The binder covers a mostly helical surface of a Rap1a immunity protein domain-containing protein from Erythrobacteraceae. That surface combines a hydrophobic patch, several glutamates, an arginine and a short loop leading into a proline. All structures and binding effects here are predicted by computation, and none has been measured.

Target: MRAATLTIAAALAFAAPLHAQQGEDYTPAFSAEDDLDCAIFIGAIMAEMEAEMTPDNQIGLTSALTYFVGRYEAQRGTDLMQAFTDRYPVYLQRNPAEIEQTCSVRMRSFAARLQVSGSALTRLQPPRPAQQGDTAPQE

Starting antibody Fv: VH: QITLKESGPTLVKPTQTLTLTCTFSGFSLTAIVVGVSWIRQPPGKALEWLALIYGNDNKINNPSLKSRLTVTKDTSKNQVVLTMTNMDPVDTATYYCARIQIFIGLLYWGQGTLVTVSS VL: DIQMTQSPSSLSTSVGDRVTITCRASQGINGIYAWYQQKPGKAPKLLIYEATWSQSGVASRFSGSGSGTDFTFTISSLQPEDVATYFCQQFNANNTTFGQGTKLEIK

The predicted pose of the binder on its target:
């Protein structure tokens, strides 16, 4: 059972050299509380949008919300009610323009990394076999 | 339904201070992701953003006009007030207030009020 | 501070033509990016937000794209009611700036 854990750790080790390659001057320090602030912020945006919400932006905002919640839970655990309750008074005193800018940068970075990764995986797919295209029998 | 309306003087002499009031309805200016912004437009020219105040009272002023601008709100009256000092004829413009909603932008605008600066 | 340079400043074209308007930011933008339509005597109307999202009720012929410093607004097939001035806008932590506008006319 440790083999899967070791494989995950090795993948993170390879990602870590790329992060360390940028150096300490280029490593943004985002706390779990910064992640939680972005989740609260996106939830507030969705609550204000109601009638202006479209299927496309609902997908985008929900994806970003779950990303930040996932990052938070990986670091602090799954008691979201307590986490939101503890953080909300601090969140309410923050500059909204700074939260928006920070969270938007992080959302766009995540979306871009997924797109690049998806493109890379598509290029790694094996070529379709000629026999696959030569399916004669029908049922 | 959300509405905003600008009120104040339509004629101001050079060097005087302009005070404009934005009165709105259909929302309270309390949410951190919602703000009221002031924008002006000289006749036939581009829009120029002036100031923004959020529901939690955080403010942003246009840096090129920062020393001349003050923006405040009165949540109980649903009002936002812009004060602009030392008016000059180049400040002649239509002045708008608008509700900003973070992520979307300036969806709801007042009708605007023309302010003329002349002797 | 970020300057928004919008081009062209005016454009005259025919019904059915594709219209392209661009905005260039003086430095990279990680903030909100919007496009507005303004008809004479009226307040601006928001069409596109977050560079690419159309506001509810906006005709499908209007679209936006771009990132970084270069942003594009497109009308896929110009209609007579699209005669207006168009503005781009950026929003960041320090300020909000508009482009200088593009006056669109039908020849």
């Amino acid at each position: 059972m440790r083999a899967a854990t070791l494989t995950i750790a090795a993948a993170l080790a390879f990602a870590a050299p790329l992060h360390a390659q940028q150096g300490e001057d280029y490593t943004p320090a985002f706390s779990a509380e910064d992640d939680l602030d972005c989740a609260i912020f996106i939830g507030a945006i969705m609550a204000e949008m109601e009638a202006e919400m479209t299927p496309d932006n609902q997908i985008g905002l929900t994806s970003a919300l779950t990303y930040f919640v996932g990052r938070y839970e990986a670091q602090r655990g799954t008691d979201l009610m307590q986490a939101f309750t503890d953080r909300y008074p601090v969140y309410l005193q923050r500059n909204p323009a700074e939260i928006e800018q920070t969270c938007s940068v992080r959302m766009r970075s995540f979306a871009a990394r997924l797109q690049v990764s998806g493109s890379a995986l598509t290029r790694l797919q094996p070529p379709r076999p000629a026999q696959q295209g030569d399916t004669a029998p029908q049922e | 339904q959300i509405t905003l309306k600008e009120s104040g003087p339509t004629l101001v002499k050079p060097t005087q201070t302009l005070t404009l009031t934005c009165t709105f309805s259909g929302f309270s200016l309390t949410a951190i992701v919602v703000g009221v912004s002031w924008i002006r437009q000289p006749p036939g020219k581009a829009l120029e953003w002036l100031a923004l105040i959020y529901g939690n009272d955080n403010k942003i002023n246009n840096p090129s006009l920062k020393s001349r601008l003050t923006v405040t709100k009165d949540t109980s009256k649903n009002q936002v007030v812009l004060t602009m000092t030392n008016m000059d004829p180049v400040d002649t413009a239509t002045y708008y207030c608008a509700r900003i909603q973070i992520f979307i932008g300036l969806l709801y605008w007042g009708q605007g009020t023309l302010v003329t600066v002349s002797s | 501070d970020i300057q928004m340079t919008q081009s062209p400043s005016s454009l005259s074209t025919s019904v059915g033509d594709r219209v392209t308007i661009t905005c260039r930011a003086s430095q990279g933008i990680n903030g909100i990016y919007a496009w507005y339509q303004q008809k004479p005597g009226k307040a601006p109307k928001l069409l596109i937000y977050e560079a690419t999202w159309s506001q509810s009720g906006v005709a499908s012929r209007f679209s936006g794209s771009g990132s970084g410093t270069d942003f594009t607004f497109t009308i896929s097939s110009l209609q007579p009611e699209d005669v207006a001035t168009y503005f781009c806008q950026q929003f960041n932590a320090n300020n909000t700036t508009f482009g200088q506008g593009t006056k669109l006319e039908i020849k």

Numbering runs sequentially along each chain. Binder residues are marked heavy or light, and the rest belong to the target. Each round is compared with the parent, the best design so far.

## Round 1: light G31D

Light Gly31, in CDR-L1, hydrogen-bonds through its backbone to target Arg108. With G31D, the design is about level by the score, so the parent stays.

The aspartate keeps that bond, which needs no particular side chain, and heavy Asn58 gains one to the backbone of target Arg94. No salt bridge to Arg108 appears, which may be why the added charge earns nothing.

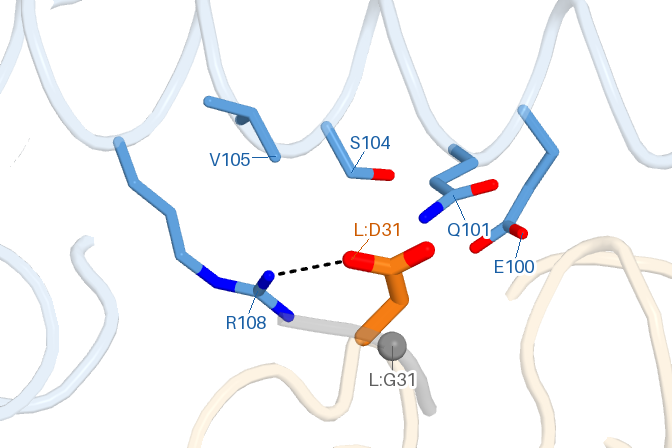
Light G31D near target Ser104, Val105 and Arg108, with the old residue gray, the new one orange and target residues blue. These views use one predicted model apiece and draw its polar contacts as dashes; only those that persist from model to model count as bonds in the text.

## Round 2: heavy N56Y

In CDR-H2, heavy Asn56 hydrogen-bonds to the backbone of target Leu92 and Arg94 and rests against Pro96. Swapping it for tyrosine gives a far poorer predicted binder.

The variant cannot be placed reliably on the target. A long aromatic side chain probably cannot reproduce the bonds that a short amide makes so close to the target backbone.

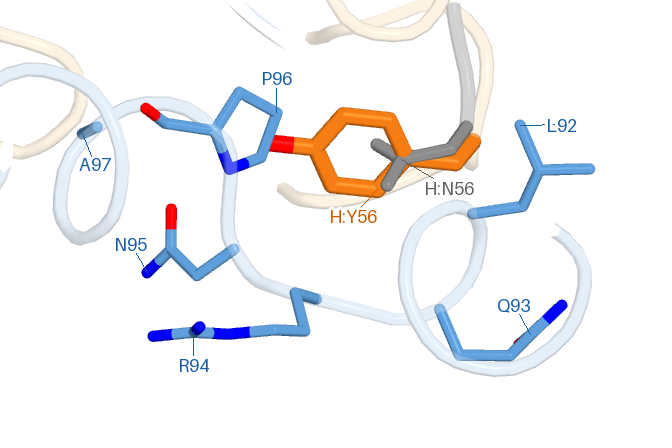
Heavy N56Y beside the target stretch from Leu92 to Ala97.

## Round 3: heavy N56R

N56R replaces the same heavy asparagine, bonded to target Leu92 and Arg94, with a flexible hydrogen-bond donor. The result is far inferior by the score.

Again, no dependable binding mode emerges. Donor groups alone seem insufficient, perhaps because arginine carries them too far from its own backbone.

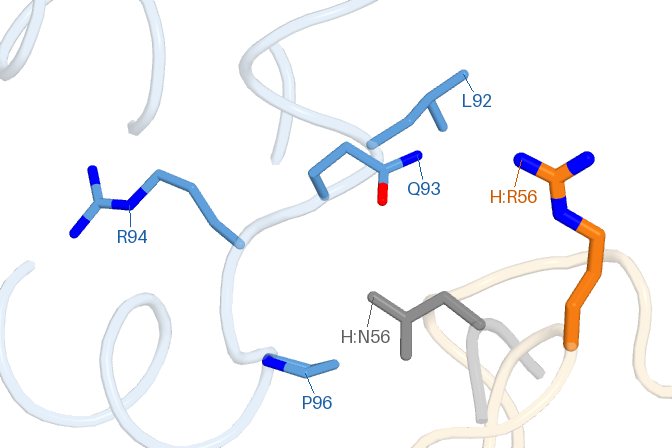
Heavy N56R with target Leu92, Gln93, Arg94 and Pro96.

## Round 4: heavy Q101R

Heavy Gln101, in CDR-H3, lies against target Glu48 and hydrogen-bonds to its backbone. Q101R brings a positive charge to this acidic area, and the variant is a poorer predicted binder.

The arginine keeps both interactions and adds a salt bridge to target Glu52. Elsewhere, some contacts form while others go: heavy Phe103 trades target Met49 for Met107, and heavy Ile104 leaves Glu52. The rearrangement may cost more than the salt bridge returns.

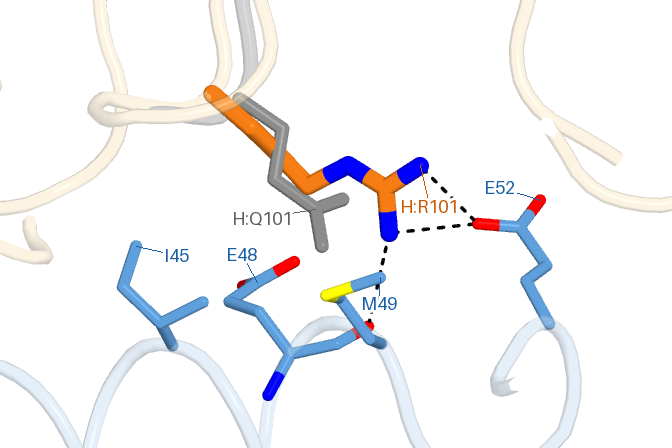
Heavy Q101R among target Ile45, Glu48, Met49 and Glu52.

## Round 5: light G31W and E50D

Both swaps concern target Arg108, which bonds to the backbone of light Gly31 and forms a salt bridge with light Glu50 in CDR-L2. Together, G31W and E50D leave the design far inferior by the score.

Its pose is too uncertain to read. Tryptophan could crowd the arginine, or the shorter aspartate could fall short of it, but the two effects cannot be separated.

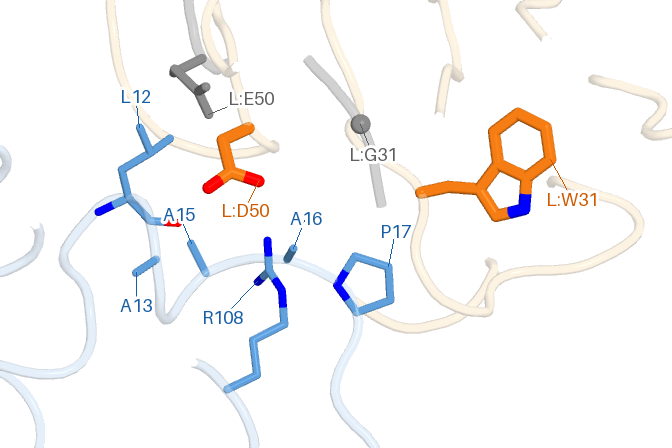
Light G31W and E50D, drawn with target residues including Ala15, Pro17 and Arg108.

## Round 6: heavy N56V

N56V puts a compact, nonpolar side chain in place of heavy Asn56, the partner of the target backbone at Leu92 and Arg94. This is a much poorer predicted binder.

No trustworthy pose results. Valine is near asparagine in size, but its side chain cannot hydrogen-bond. Taken with tyrosine and arginine, it suggests that the position needs both short reach and polarity.

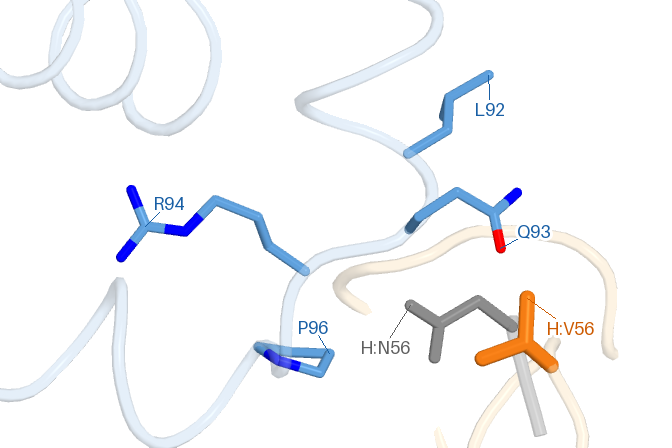
Heavy N56V next to target Leu92, Arg94 and Pro96.

## Round 7: heavy I60F

Heavy Ile60, in CDR-H2, only grazes target Ala97. Enlarging it to phenylalanine makes the design inferior by the score.

The variant's placement is uncertain, and so slight an original contact does not explain the drop. The ring might disturb the neighbouring binder loops.

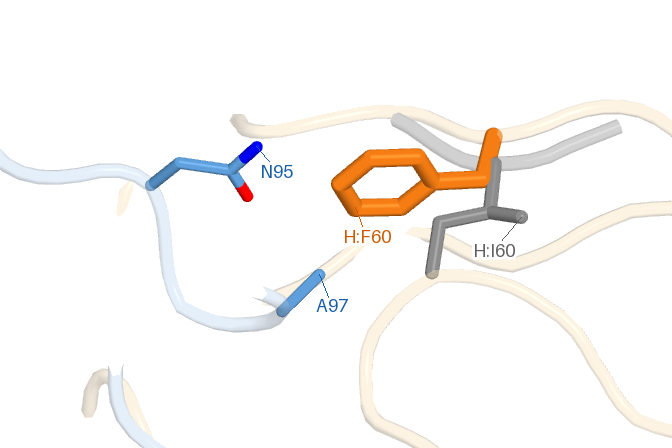
Heavy I60F with target Asn95 and Ala97.

## Round 8: heavy I32F and light N30W

Heavy Ile32, in CDR-H1, sits against target Tyr91 and Pro96, while light Asn30, in CDR-L1, touches Val105. Making both aromatic, through I32F and N30W, yields a far poorer predicted binder.

There is no reliable complex to inspect. Either ring could be too bulky for its site, and neither can be blamed alone.

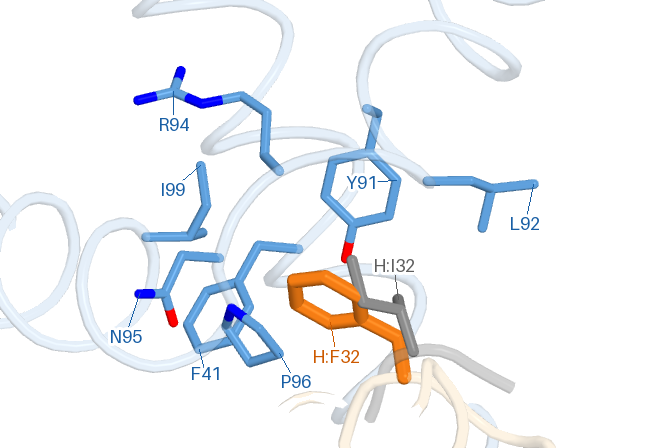
Heavy I32F near target Phe41, Tyr91, Leu92 and Pro96.

## Round 9: heavy V34I and N58Q

Heavy Val34, in CDR-H1, contacts target Glu48, and heavy Asn58, in CDR-H2, lies over Asn95 and Pro96. V34I and N58Q each add one carbon. By the score, the pair is far inferior.

The prediction settles on no clear pose. At least one site may have little room to spare, even for a conservative swap.

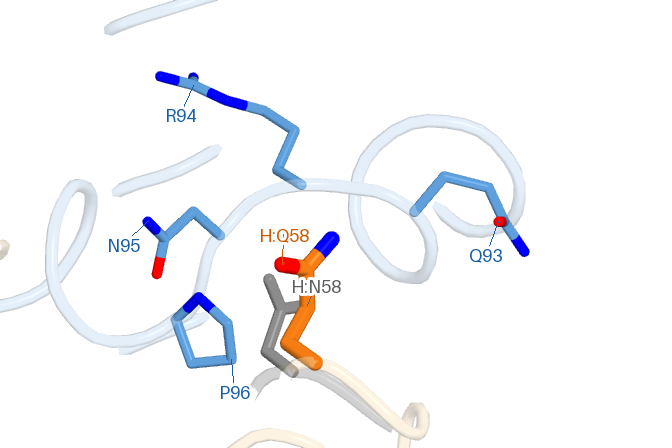
Heavy N58Q alongside target Gln93, Arg94, Asn95 and Pro96.

## Round 10: heavy I32R

Heavy Ile32, against the rings of target Tyr91 and Pro96, now changes alone, to arginine. The design is a much poorer predicted binder than the parent.

New contacts cannot be assigned with confidence. A long, charged side chain is probably hard to bury on this nonpolar surface.

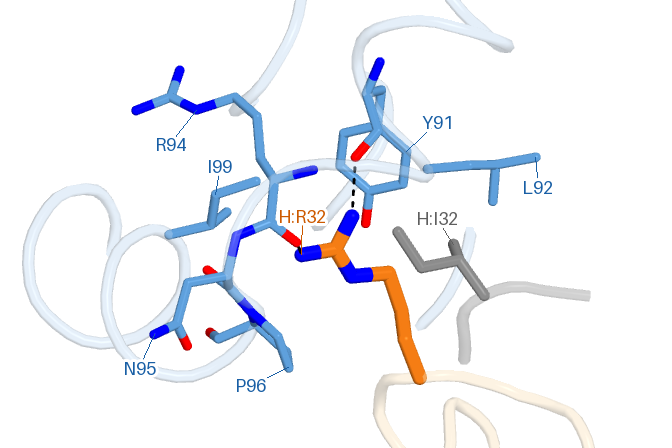
Heavy I32R with target Tyr91, Leu92, Pro96 and Ile99.

## Round 11: heavy I32V

I32V trims one carbon from heavy Ile32 where it meets target Tyr91 and Pro96. This variant is a better predicted binder and becomes the parent.

Valine keeps both contacts and adds target Leu92. Heavy Asn58 gains a hydrogen bond to the Arg94 backbone, although light Gly31 loses its bond to Arg108. The smaller hydrophobic group plausibly lets the heavy loops sit closer.

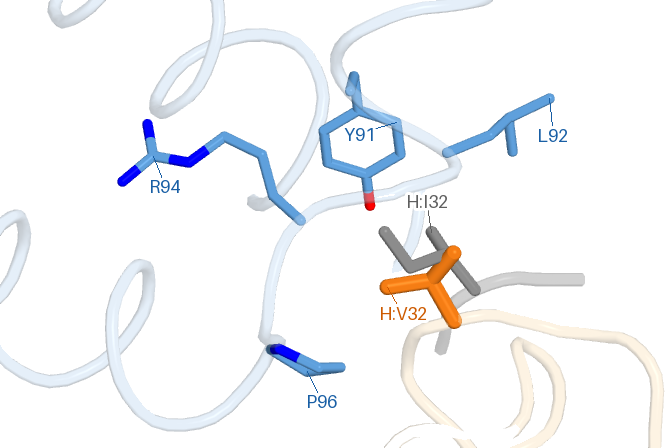
Heavy I32V with target Tyr91, Leu92, Arg94 and Pro96.

## Round 12: light T52L

Light Thr52, in CDR-L2, makes no consistent contact with the target. With leucine there, the design is superior by the score, and T52L is carried forward.

The leucine only brushes target Arg108 and Ala111, but the binder shifts. Heavy Val32 reaches Phe41, heavy Tyr54 reaches Ala97, and heavy Asn58 bonds to the Gln93 backbone. Meanwhile, heavy Gln101 releases Glu48 and heavy Phe103 leaves Met49. The benefit may come more from this reseating than from leucine's own contacts.

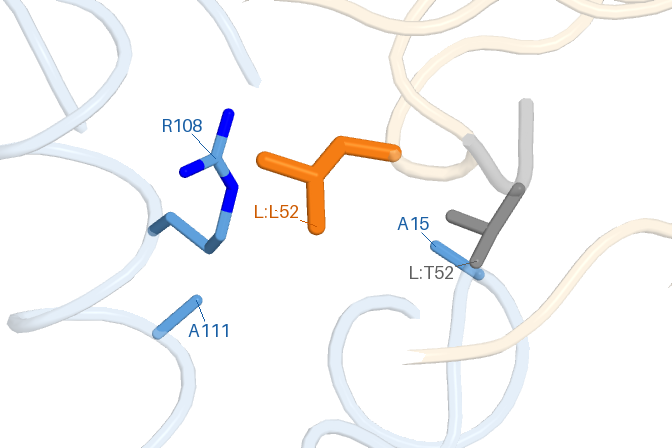
Light T52L with target Ala15, Arg108 and Ala111.

## Round 13: light I29K

Light Ile29, in CDR-L1, has no regular partner on the target. Swapping in lysine gives a roughly equal predicted binder, and the parent is retained.

The lysine just skims target Arg108, and light Asn30 picks up contact with Val105. The position probably lies too far toward the rim to matter much.

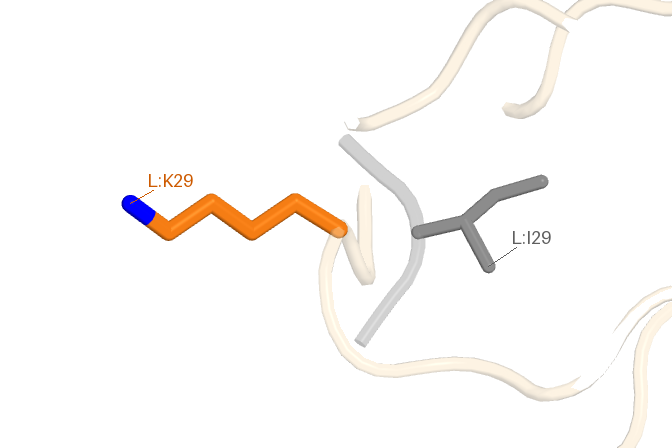
Light I29K, with no target residue near enough to draw.

## Round 14: heavy Y54M

Heavy Tyr54, in CDR-H2, covers target Pro96 and Ala97. Y54M exchanges its ring for a flexible chain, and the variant proves far inferior by the score.

It has no convincing pose. Aromatic rings stack well on proline, and methionine likely cannot replace that flat face.

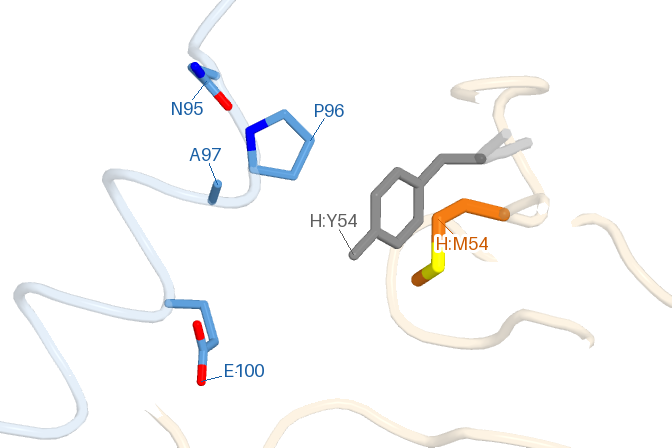
Heavy Y54M beside target Asn95, Pro96, Ala97 and Glu100.

## Round 15: heavy I102P and light F91R

Heavy Ile102, in CDR-H3, contacts target Phe41, Ile45 and Glu100, while light Phe91, in CDR-L3, scarcely reaches Glu100. Combining I102P and F91R produces a better predicted binder, and both are kept.

Heavy Pro102 rests on target Ile45 and Met49, and light Arg91 forms a salt bridge with Glu100. The pose moves again: heavy Ala31 and Val33 gain contact with Glu48, while heavy Arg99 loses its salt bridge there. Giving Glu100 a charged partner in place of hydrophobic neighbours may help, as may a stiffer CDR-H3, but neither swap is tested alone.

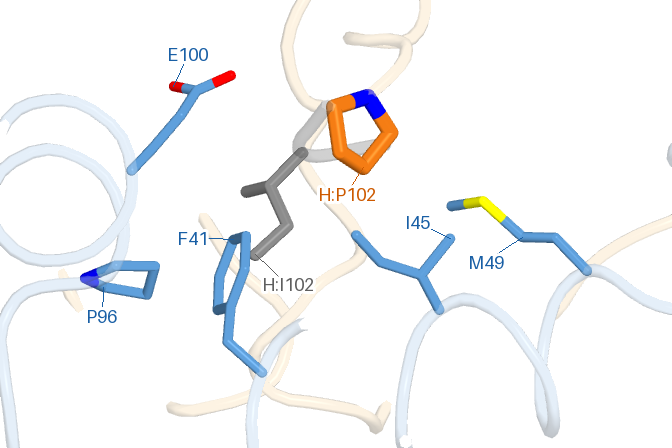
Heavy I102P among target Phe41, Ile45, Met49 and Glu100.

## The resulting design

The best design carries heavy I32V and I102P with light T52L and F91R, and it is a far better predicted binder than the start, with a confidently modelled interface.

Final Fv: VH: QITLKESGPTLVKPTQTLTLTCTFSGFSLTAVVVGVSWIRQPPGKALEWLALIYGNDNKINNPSLKSRLTVTKDTSKNQVVLTMTNMDPVDTATYYCARIQPFIGLLYWGQGTLVTVSS VL: DIQMTQSPSSLSTSVGDRVTITCRASQGINGIYAWYQQKPGKAPKLLIYEALWSQSGVASRFSGSGSGTDFTFTISSLQPEDVATYFCQQRNANNTTFGQGTKLEIK

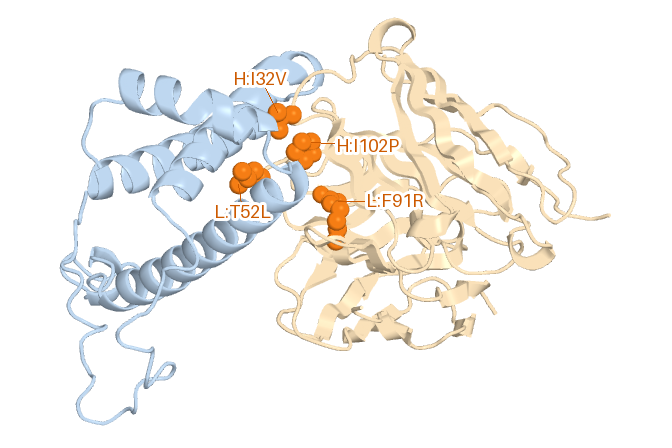
The whole final complex, with the target pale blue, the binder pale orange and side chains that differ from the start as orange spheres.

Around target Pro96, the predictions favor a close fit: a small hydrophobic residue at heavy 32, an aromatic ring at heavy 54, and a short amide at heavy 56 to bond with the target backbone. Heavy Asn58 bonds similarly, though it is never varied alone.

The hydrophobic patch around target Phe41, Ile45, Met49 and Leu61 takes nonpolar side chains, here heavy Val33, Pro102 and Phe103 with light Leu52 and Trp53. Complementary charges surround it: heavy Arg99 pairs with target Glu52, light Arg91 with Glu100, and light Glu50 with Arg108.

The predictions argue against replacing heavy Asn56, removing the ring at heavy 54, placing arginine at heavy 32 or 101, and placing phenylalanine at heavy 60. Tryptophan at light 30 or 31 is also suspect, though that evidence comes only from paired swaps.